# Shaping a nanobody against a DUF4123 protein

The target is a DUF4123 domain-containing protein from Archangiaceae, and the sequence used here may be just one domain of it. The site in question combines helices, strands and nearby loops, with hydrophobic side chains lying among charged ones.

Target: MPPSHVEKILQCVWPPPKARNLLDVYVLLDSARDESIIPTLQDTDLEVDCLFSGVMPAELSRAAPYLVRLRRSSPFTPWLAEHSWSKSWGVYLQATGDREAVRKHLQSLLLVRTEQGKELFFRYYDPRVLRVYLPTCTAQEVQQMFGPVRSFFAEGEDGASLVQYAMRAAAQQLSPLEVTVHPVA

Starting nanobody: QVQLVESGGGLVQAGGSLRLSCAASGFTKDVWRMEWYRQAPGKEREGVALAAGAGHGTRYADSVKGRFTISRDNAKNTVYLQMNSLKPEDTAVYYCNVLSMDEEELLKQYWGQGTQVTVSA

A model of the two together, with the target as the first chain:
């Protein structure tokens, strides 16, 4: 029996068994995308962080992104994969280091400065933004974007794939970014 | 409507120079970034140069550092790529790329049609 699209998604975002001691799996959720997100996060026993915690200028009219450390065994996890698919709720990631280091890194990415010096809110946690931005990055920008993150995962435009973005381990390539397309539907 | 028009490509001997330009029109919002990409036959499209904000300089692919210079003329809404000491491996179609945010804070990516650069041995 072939695995469901939910199972295919989860098989992609969890690292292979040999790397599971080194990497945690997270999702970044845009709480504006669905009214059920905040109540469901309040009811879970998973570790949840608001990325607006601390001082964020001009966030007053914006729903916050939330970082959730996932466990494969939690009922939240298949619920998330099922209900979020193709709705631009957020992105998954695999990251090393402790959760607070990951949170601080991800928070630091929310404000960017344009070539004209204007400060903009950067919605990298939206798959529609992320899949446009990452392929345009230089090697230095990839390194800055990833920090402790080893992979970002975003739903593809076709509604049938999950796209994985990772830094290349070797500097022999012209592109610093490895892109893997995983069919899931 | 948004338009990007590249020009300045052509045939040049190795060691020579070319200056590409990209004229951008039709943008009503702030342009987030302007970049140059290239694609050689049978290869993936690669980033070449990024014009960063005035206080942060520019970024270049390792293969072109010291030879290529990106610059911007805000009054003409035009970005340039000065290519010096050209090599046959620089042969490619060069594309201008613009990232601009829309009202929903989504990034939109706009591409020009490309301009051919051919460097003979």
């Amino acid at each position: 029996m072939p695995p469901s699209h939910v199972e295919k998604i989860l098989q992609c975002v969890w690292p292979p068994p040999k790397a599971r001691n080194l990497l945690d799996v997270y999702v970044l959720l845009d709480s504006a995308r669905d009214e059920s997100i905040i109540p469901t996060l309040q009811d879970t026993d998973l570790e949840v962080d608001c990325l607006f915690s601390g001082v964020m200028p001009a966030e007053l009219s914006r729903a916050a992104p939330y970082l959730v450390r996932l466990r494969r065994s939690s009922p939240f996890t298949p619920w998330l994969a099922e209900h979020s698919w193709s709705k631009s709720w957020g992105v998954y990631l695999q990251a090393t280091g402790d959760r607070e280091a990951v949170r601080k890194h991800l928070q630091s990415l929310l404000l960017v400065r344009t070539e004209q010096g204007k400060e903009l809110f950067f919605r990298y946690y939206d798959p529609r933004v992320l899949r446009v931005y990452l392929p345009t990055c230089t090697a230095q920008e990839v390194q800055q974007m990833f920090g402790p993150v080893r992979s970002f995962f975003a739903e593809g435009e076709d509604g049938a794939s999950l796209v994985q973005y990772a830094m290349r381990a070797a500097a022999q390539q012209l592109s610093p970014l490895e892109v893997t397309v995983h069919p899931v539907a | 409507q948004v338009q990007l028009v590249e020009s300045g490509g052509g045939l040049v001997q190795a060691g020579g120079s070319l200056r590409l330009s990209c004229a951008a029109s039709g943008f009503t919002k702030d342009v987030w970034r302007m970049e140059w990409y290239r694609q050689a036959p049978g290869k993936e499209r690669e980033g070449v140069a990024l014009a960063a904000g005035a206080g942060h300089g520019t970024r270049y692919a390792d293969s072109v550092k010291g030879r290529f210079t990106i610059s911007r003329d805000n009054a003409k809404n035009t970005v340039y790529l000065q290519m010096n000491s050209l090599k046959p491996e620089d042969t490619a179609v060069y594309y201008c790329n613009v990232l601009s945010m829309d009202e929903e804070e989504l990034l939109k990516q706009y591409w020009g049609q490309g301009t051919q650069v051919t460097v003979s041995a």

All structures and binding effects below come from computation, and none has been measured. Residues are numbered sequentially along each chain, not by an antibody scheme. Each mutant carries one change to the nanobody and is compared with the template, meaning the best design so far. The first template is the starting sequence, which the modelling cannot place reliably on the target.

## The CDR3 and CDR1 loops

L106F, in CDR3, is predicted to weaken binding. Neither the leucine version nor the larger, aromatic phenylalanine version settles into a trustworthy position, so there are no contacts to explain the difference.

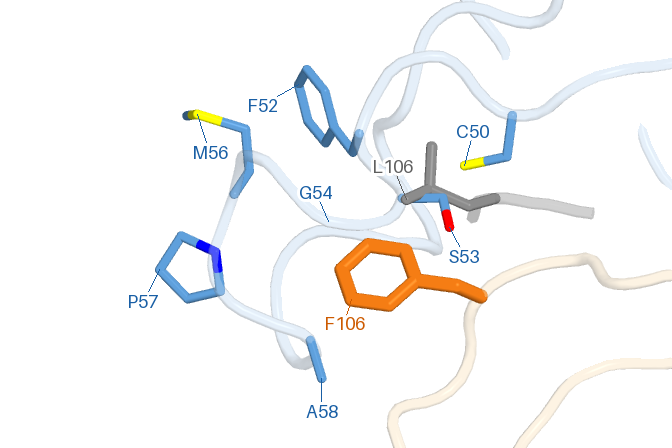
L106F with the old binder overlaid on the mutant's pose near target F52, M56 and P57, showing the old side chain in gray, the new one in orange and target residues in blue. Only one of the repeated predictions is pictured each time, with dashes for its possible hydrogen bonds; some don't hold up in repeat predictions, and the text doesn't count them.

With V31D, in CDR1, predicted affinity falls. A small hydrophobic residue becomes an acid, but the placement is uncertain both before and after, and the cause stays open. The starting sequence remains the template.

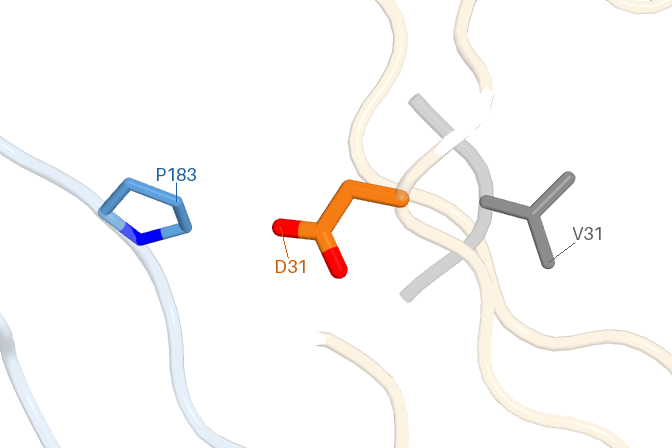
V31D near target P183, with the old binder overlaid on the mutant's pose.

L99I, in CDR3, is predicted to strengthen binding. The nanobody now takes up a well-defined position, with I99 resting against target V132 and T136. Isoleucine is the same size as leucine but branches at the beta carbon, next to the backbone. That shape may suit the valine and the threonine methyl better, or it may steady the loop. This mutant becomes the template.

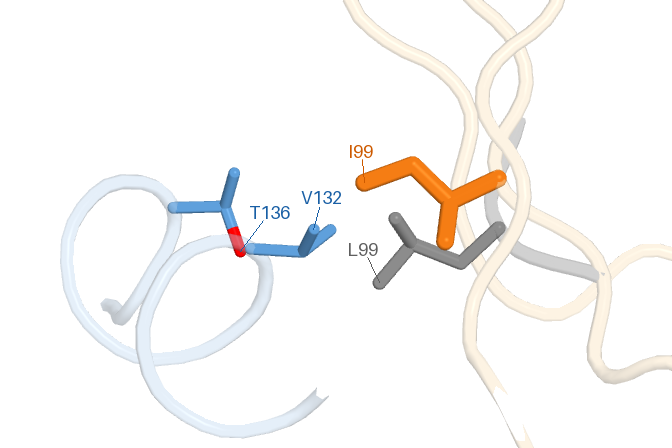
L99I beside target V132 and T136.

For L106T, predicted binding is much weaker. In the template, L106 lies against target R128, whose long aliphatic stem can make a good partner for a hydrophobic residue. With threonine, the complex loses its defined arrangement. A shorter, polar, beta-branched side chain is probably a poor substitute for leucine's reach and shape.

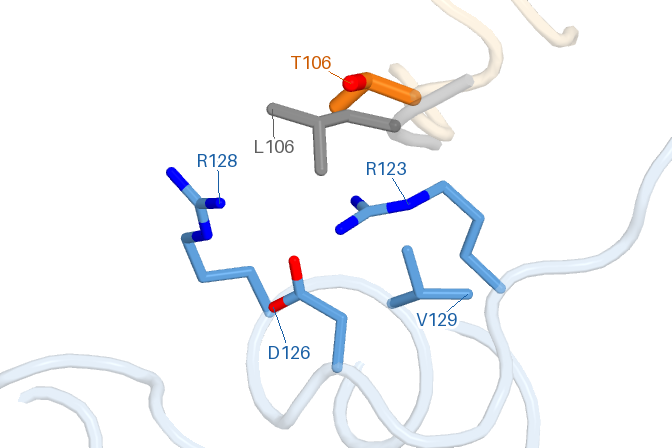
L106T overlaid on the earlier design's pose, near target R123, D126, R128 and V129.

The predicted effect of E105V is strongly negative. Binder E105, also in CDR3, forms a salt bridge with target R62 and leans on F121 and R123, whereas the valine mutant cannot be placed with any certainty. This change removes a charge and adds a hydrophobic beta branch at once, so it does not show that the salt bridge itself is needed.

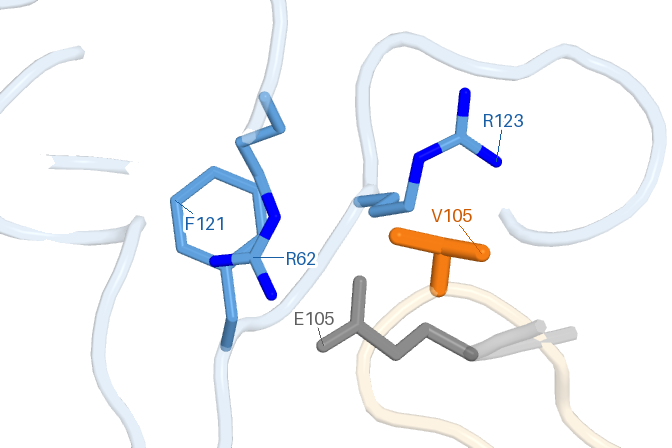
E105V overlaid on the earlier design's pose, near target R62, F121 and R123.

Predicted affinity falls with L106I. Where leucine meets target R128, isoleucine leaves the binding mode unresolved. The two are equal in size and similarly hydrophobic, which suggests that shape matters at this position.

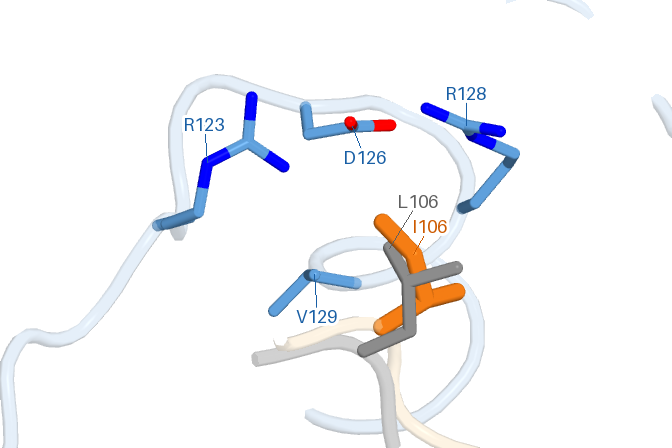
L106I near target R123, D126, R128 and V129.

L107I, the next residue along CDR3, is predicted to be very harmful. L107 nestles among target V129, V132 and Y133, a hydrophobic patch on a helix, and the mutant again has no dependable placement. Moving the branch toward the backbone may spoil that fit or distort the loop. The template still carries only L99I.

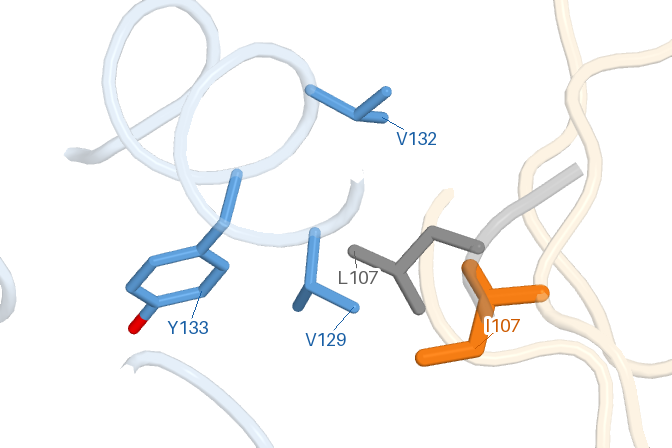
L107I overlaid on the earlier design's pose, beside target V129, V132 and Y133.

## CDR2 and the CDR3 glutamate

With A54I, in CDR2, predicted affinity rises sharply. Alanine only grazes target R113, T114 and E115, while isoleucine sits firmly against V112 and T114 on a strand. The extra hydrocarbon plausibly covers surface that a methyl group cannot reach.

The rest of the interface adjusts too. Binder D30 gains a salt bridge to target K118, and binder H56 trades its packing against target E141 for a backbone hydrogen bond. Binder M101 and Q109 come away from target L120 and V132, respectively. The template now carries L99I+A54I.

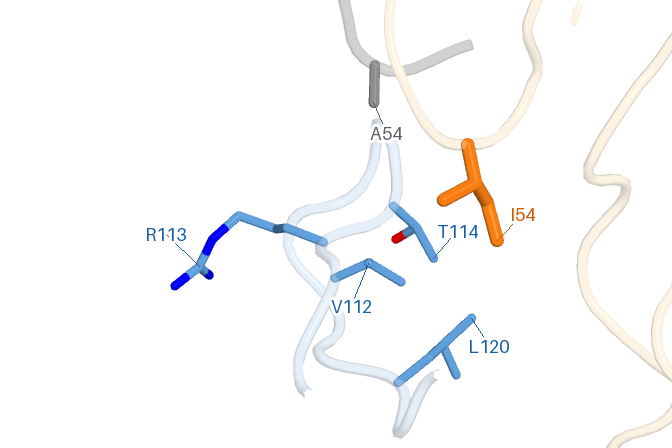
A54I beside target V112, R113, T114 and L120, with the old binder overlaid on the mutant's pose.

E105T is predicted to weaken binding. Threonine stays against target R123 and adds a hydrogen bond to it, but gives up glutamate's salt bridge to R62. A new hydrogen bond is evidently no guarantee of a gain. Like valine, threonine is beta-branched, so the cost could lie in loop geometry rather than charge.

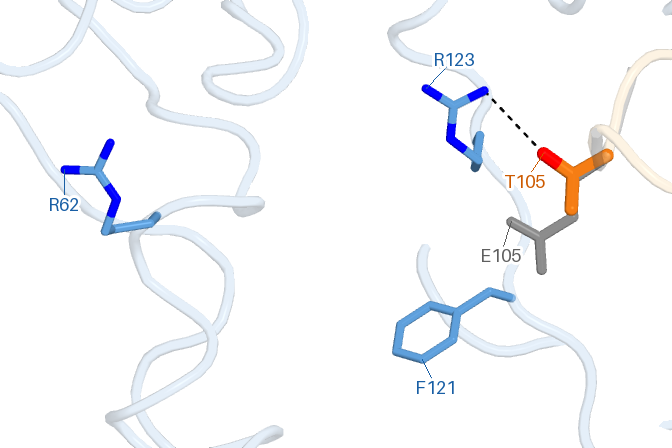
E105T near target R62, F121 and R123.

I54T makes predicted binding far weaker. Threonine still reaches target V112 but no longer T114. Binder H56 also loses its backbone hydrogen bonds with target T138 and E141, and binder R59 loses its bond to the backbone of target P135. A new contact between binder W32 and target L120 does not make up for this. Taken with alanine, the result suggests that position 54 needs hydrophobic bulk, which may also keep the rest of CDR2 in place.

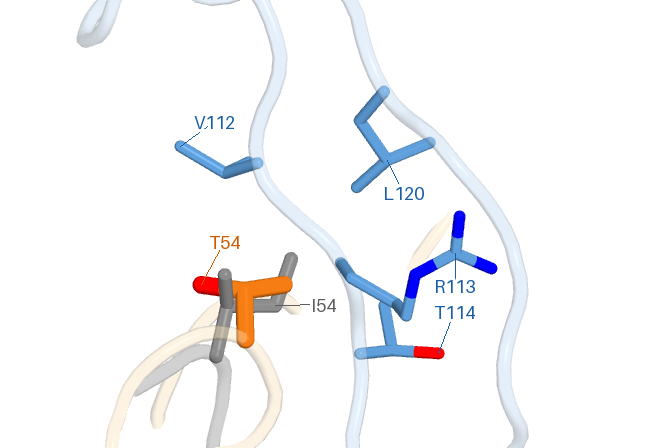
I54T beside target V112, R113, T114 and L120.

G53V, next door in CDR2, is predicted to be helpful. Glycine and valine both merely brush target E115, so direct contacts do not account for the gain. One possibility is that valine limits the flexibility of a glycine-rich loop. The change is kept, giving a template of L99I+A54I+G53V.

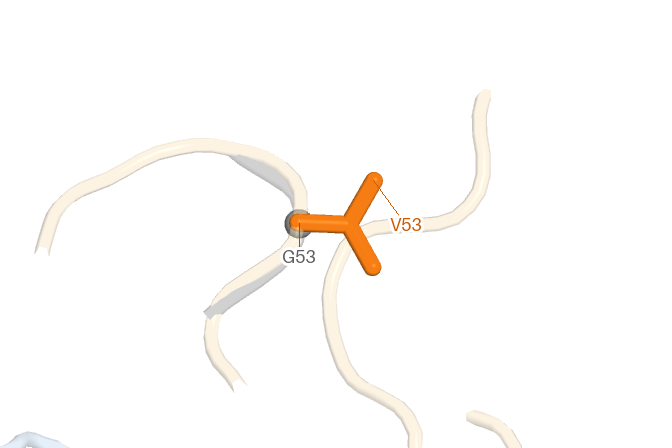
G53V, with no target residue close enough to be drawn.

For G55A, predicted affinity falls steeply. The added methyl turns a glancing contact with target E141 into a close one, but binder H56 loses its backbone hydrogen bonds with target T138 and E141, along with its contact with Q140. H56 touches target E115 instead, and binder W32 picks up target L120. Glycine probably allows a close approach or a backbone conformation that even alanine disturbs, so neighboring glycines can play very different roles.

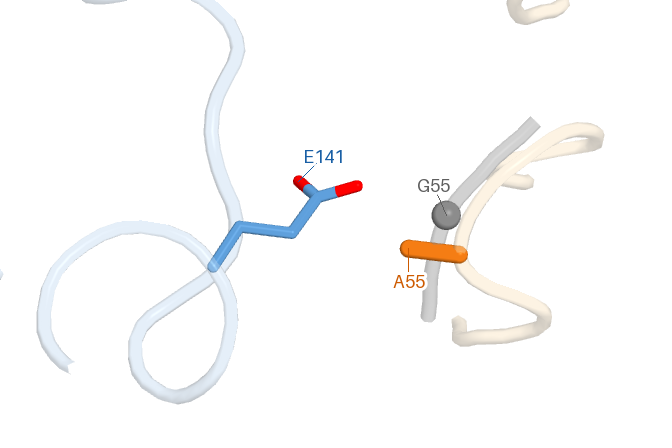
G55A beside target E141.

## Around the rim of the site

L106W has a negative predicted effect. Tryptophan keeps the contact with target R128, while binder R33 gains one with target Y133 and binder E105 forms a salt bridge with target R123. These additions do not explain the decline. Since phenylalanine, threonine and isoleucine also fare worse, leucine's particular size and shape seem to suit this spot.

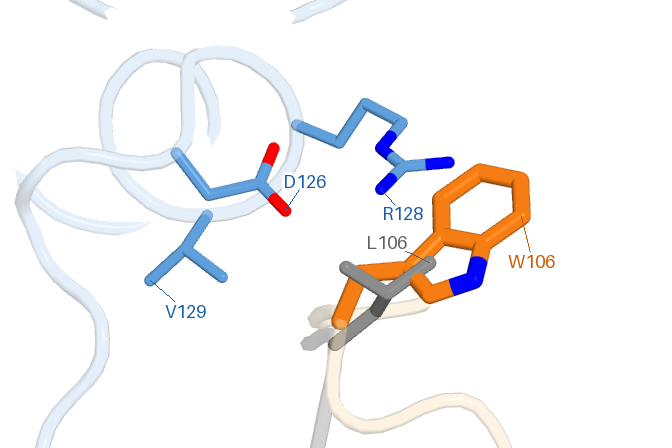
L106W near target D126, R128 and V129.

G47Q, in the framework, leaves predicted binding essentially unchanged. Glycine has no lasting contact with the target, and glutamine only skims target P135 and T136. There appears to be room for a longer side chain but little for this one to do, and the template keeps glycine.

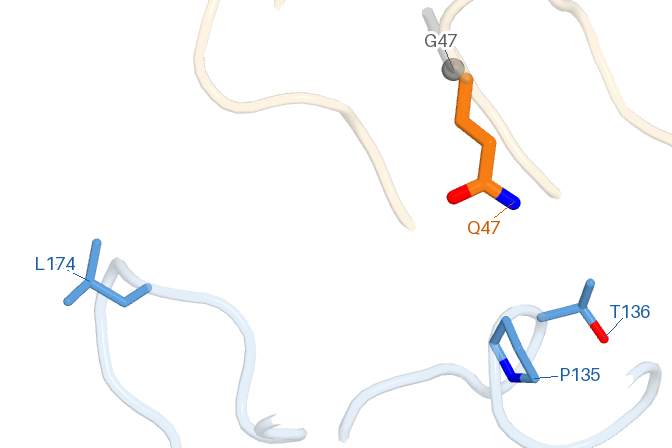
G47Q near target P135, T136 and L174.

E105G is predicted to be harmless, though no improvement. The salt bridge to target R62 disappears, and glycine makes only faint contact with target R123 and V129. Elsewhere, binder M101 regains target L120 and binder R59 stops resting on target T136.

The salt bridge therefore looks dispensable in this template. The losses with valine and threonine may owe more to their beta branching, although those mutants were made on earlier templates. E105 stays.

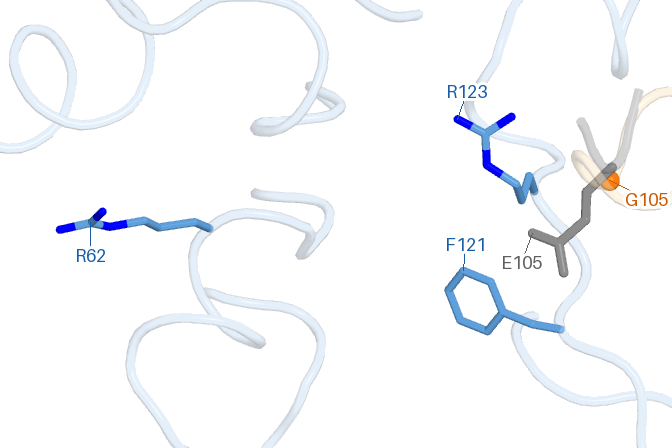
E105G near target R62, F121 and R123.

With V53R, predicted binding is weaker. Arginine might seem a natural partner for target E115, but like valine it makes only marginal contact, and no salt bridge forms. The contacts offer no explanation, though a compact side chain may support the loop better than a long, flexible one.

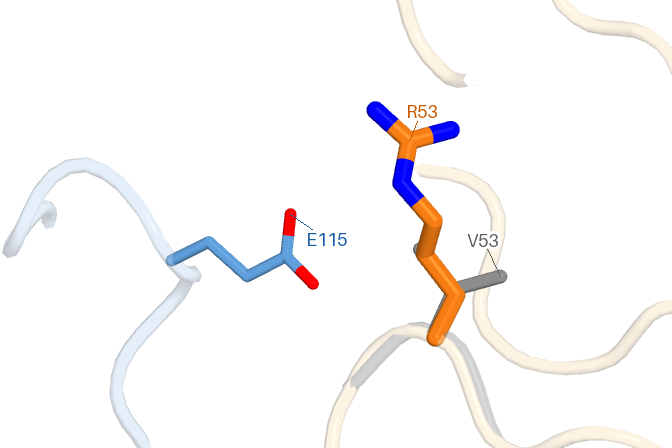
V53R near target E115.

D30S, in CDR1, has a neutral predicted effect. Aspartate pairs with target K118 and lies against L120, while serine keeps no consistent contact. An exposed salt bridge often adds little because both partners are already well hydrated, which may be the case here. The template retains D30.

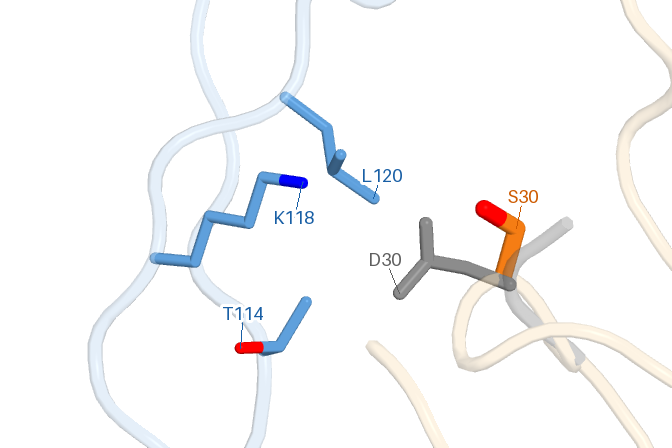
D30S near target T114, K118 and L120.

Predicted affinity holds steady with E104D, in CDR3. Both acids sit at the fringe of target R123, so shortening the side chain by one carbon probably has little to disturb. The change is not carried forward.

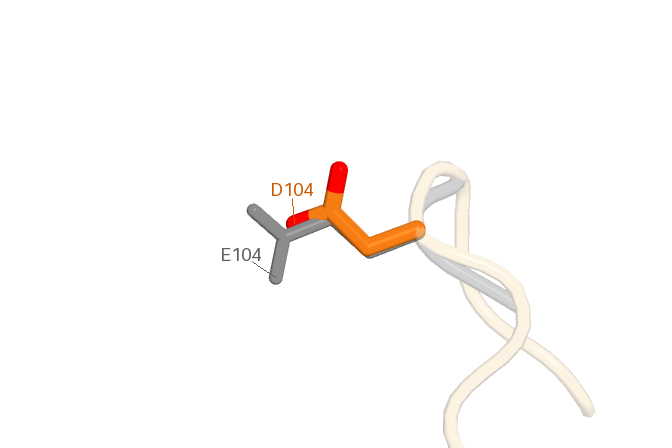
E104D, with no target residue close enough to be drawn.

## The interface as a whole

The best design is G53V+A54I+L99I. Its predicted binding is much stronger than that of the starting nanobody, and its interface is modelled with confidence.

Final nanobody: QVQLVESGGGLVQAGGSLRLSCAASGFTKDVWRMEWYRQAPGKEREGVALAAVIGHGTRYADSVKGRFTISRDNAKNTVYLQMNSLKPEDTAVYYCNVISMDEEELLKQYWGQGTQVTVSA

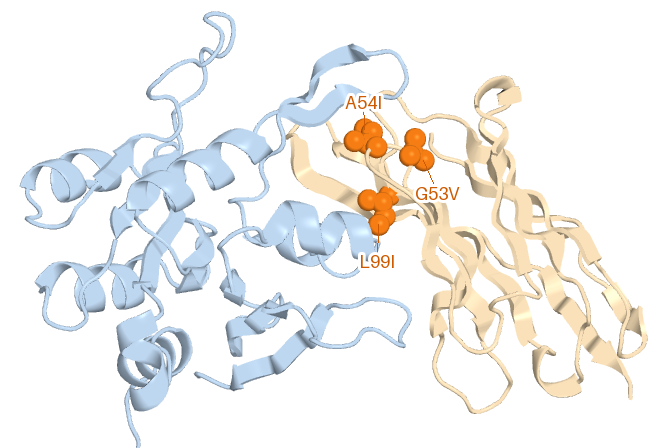
The final complex, with the target in pale blue, the binder in pale orange and the side chains that differ from the start as orange spheres.

The predictions favor precisely shaped hydrophobic residues on two parts of this target. On the helical side, they prefer binder I99 against target V132 and T136, L107 against V129, V132 and Y133, and L106 along R128. On the strand side, they prefer binder I54 against target V112 and T114. Binder W32 bridges the two by touching target V112, F122 and Y133, though it was never varied.

In CDR2, the predictions favor valine at 53 and glycine at 55. That combination accommodates the backbone hydrogen bonds between binder H56 and target T138 and E141, and the bonds from binder R59 to the backbone of target P135 and C137. Binder R33 also engages target T136 and E141, and framework R72 and N74 meet target E115, but their contributions are untested.

The salt bridges from binder D30 and E105 appear optional, and positions 47 and 104 tolerate the changes tried. The predictions argue against beta-branched residues at binder positions 105 to 107, aromatics at 106, a small or polar residue at 54, arginine at 53, and even a methyl group at 55.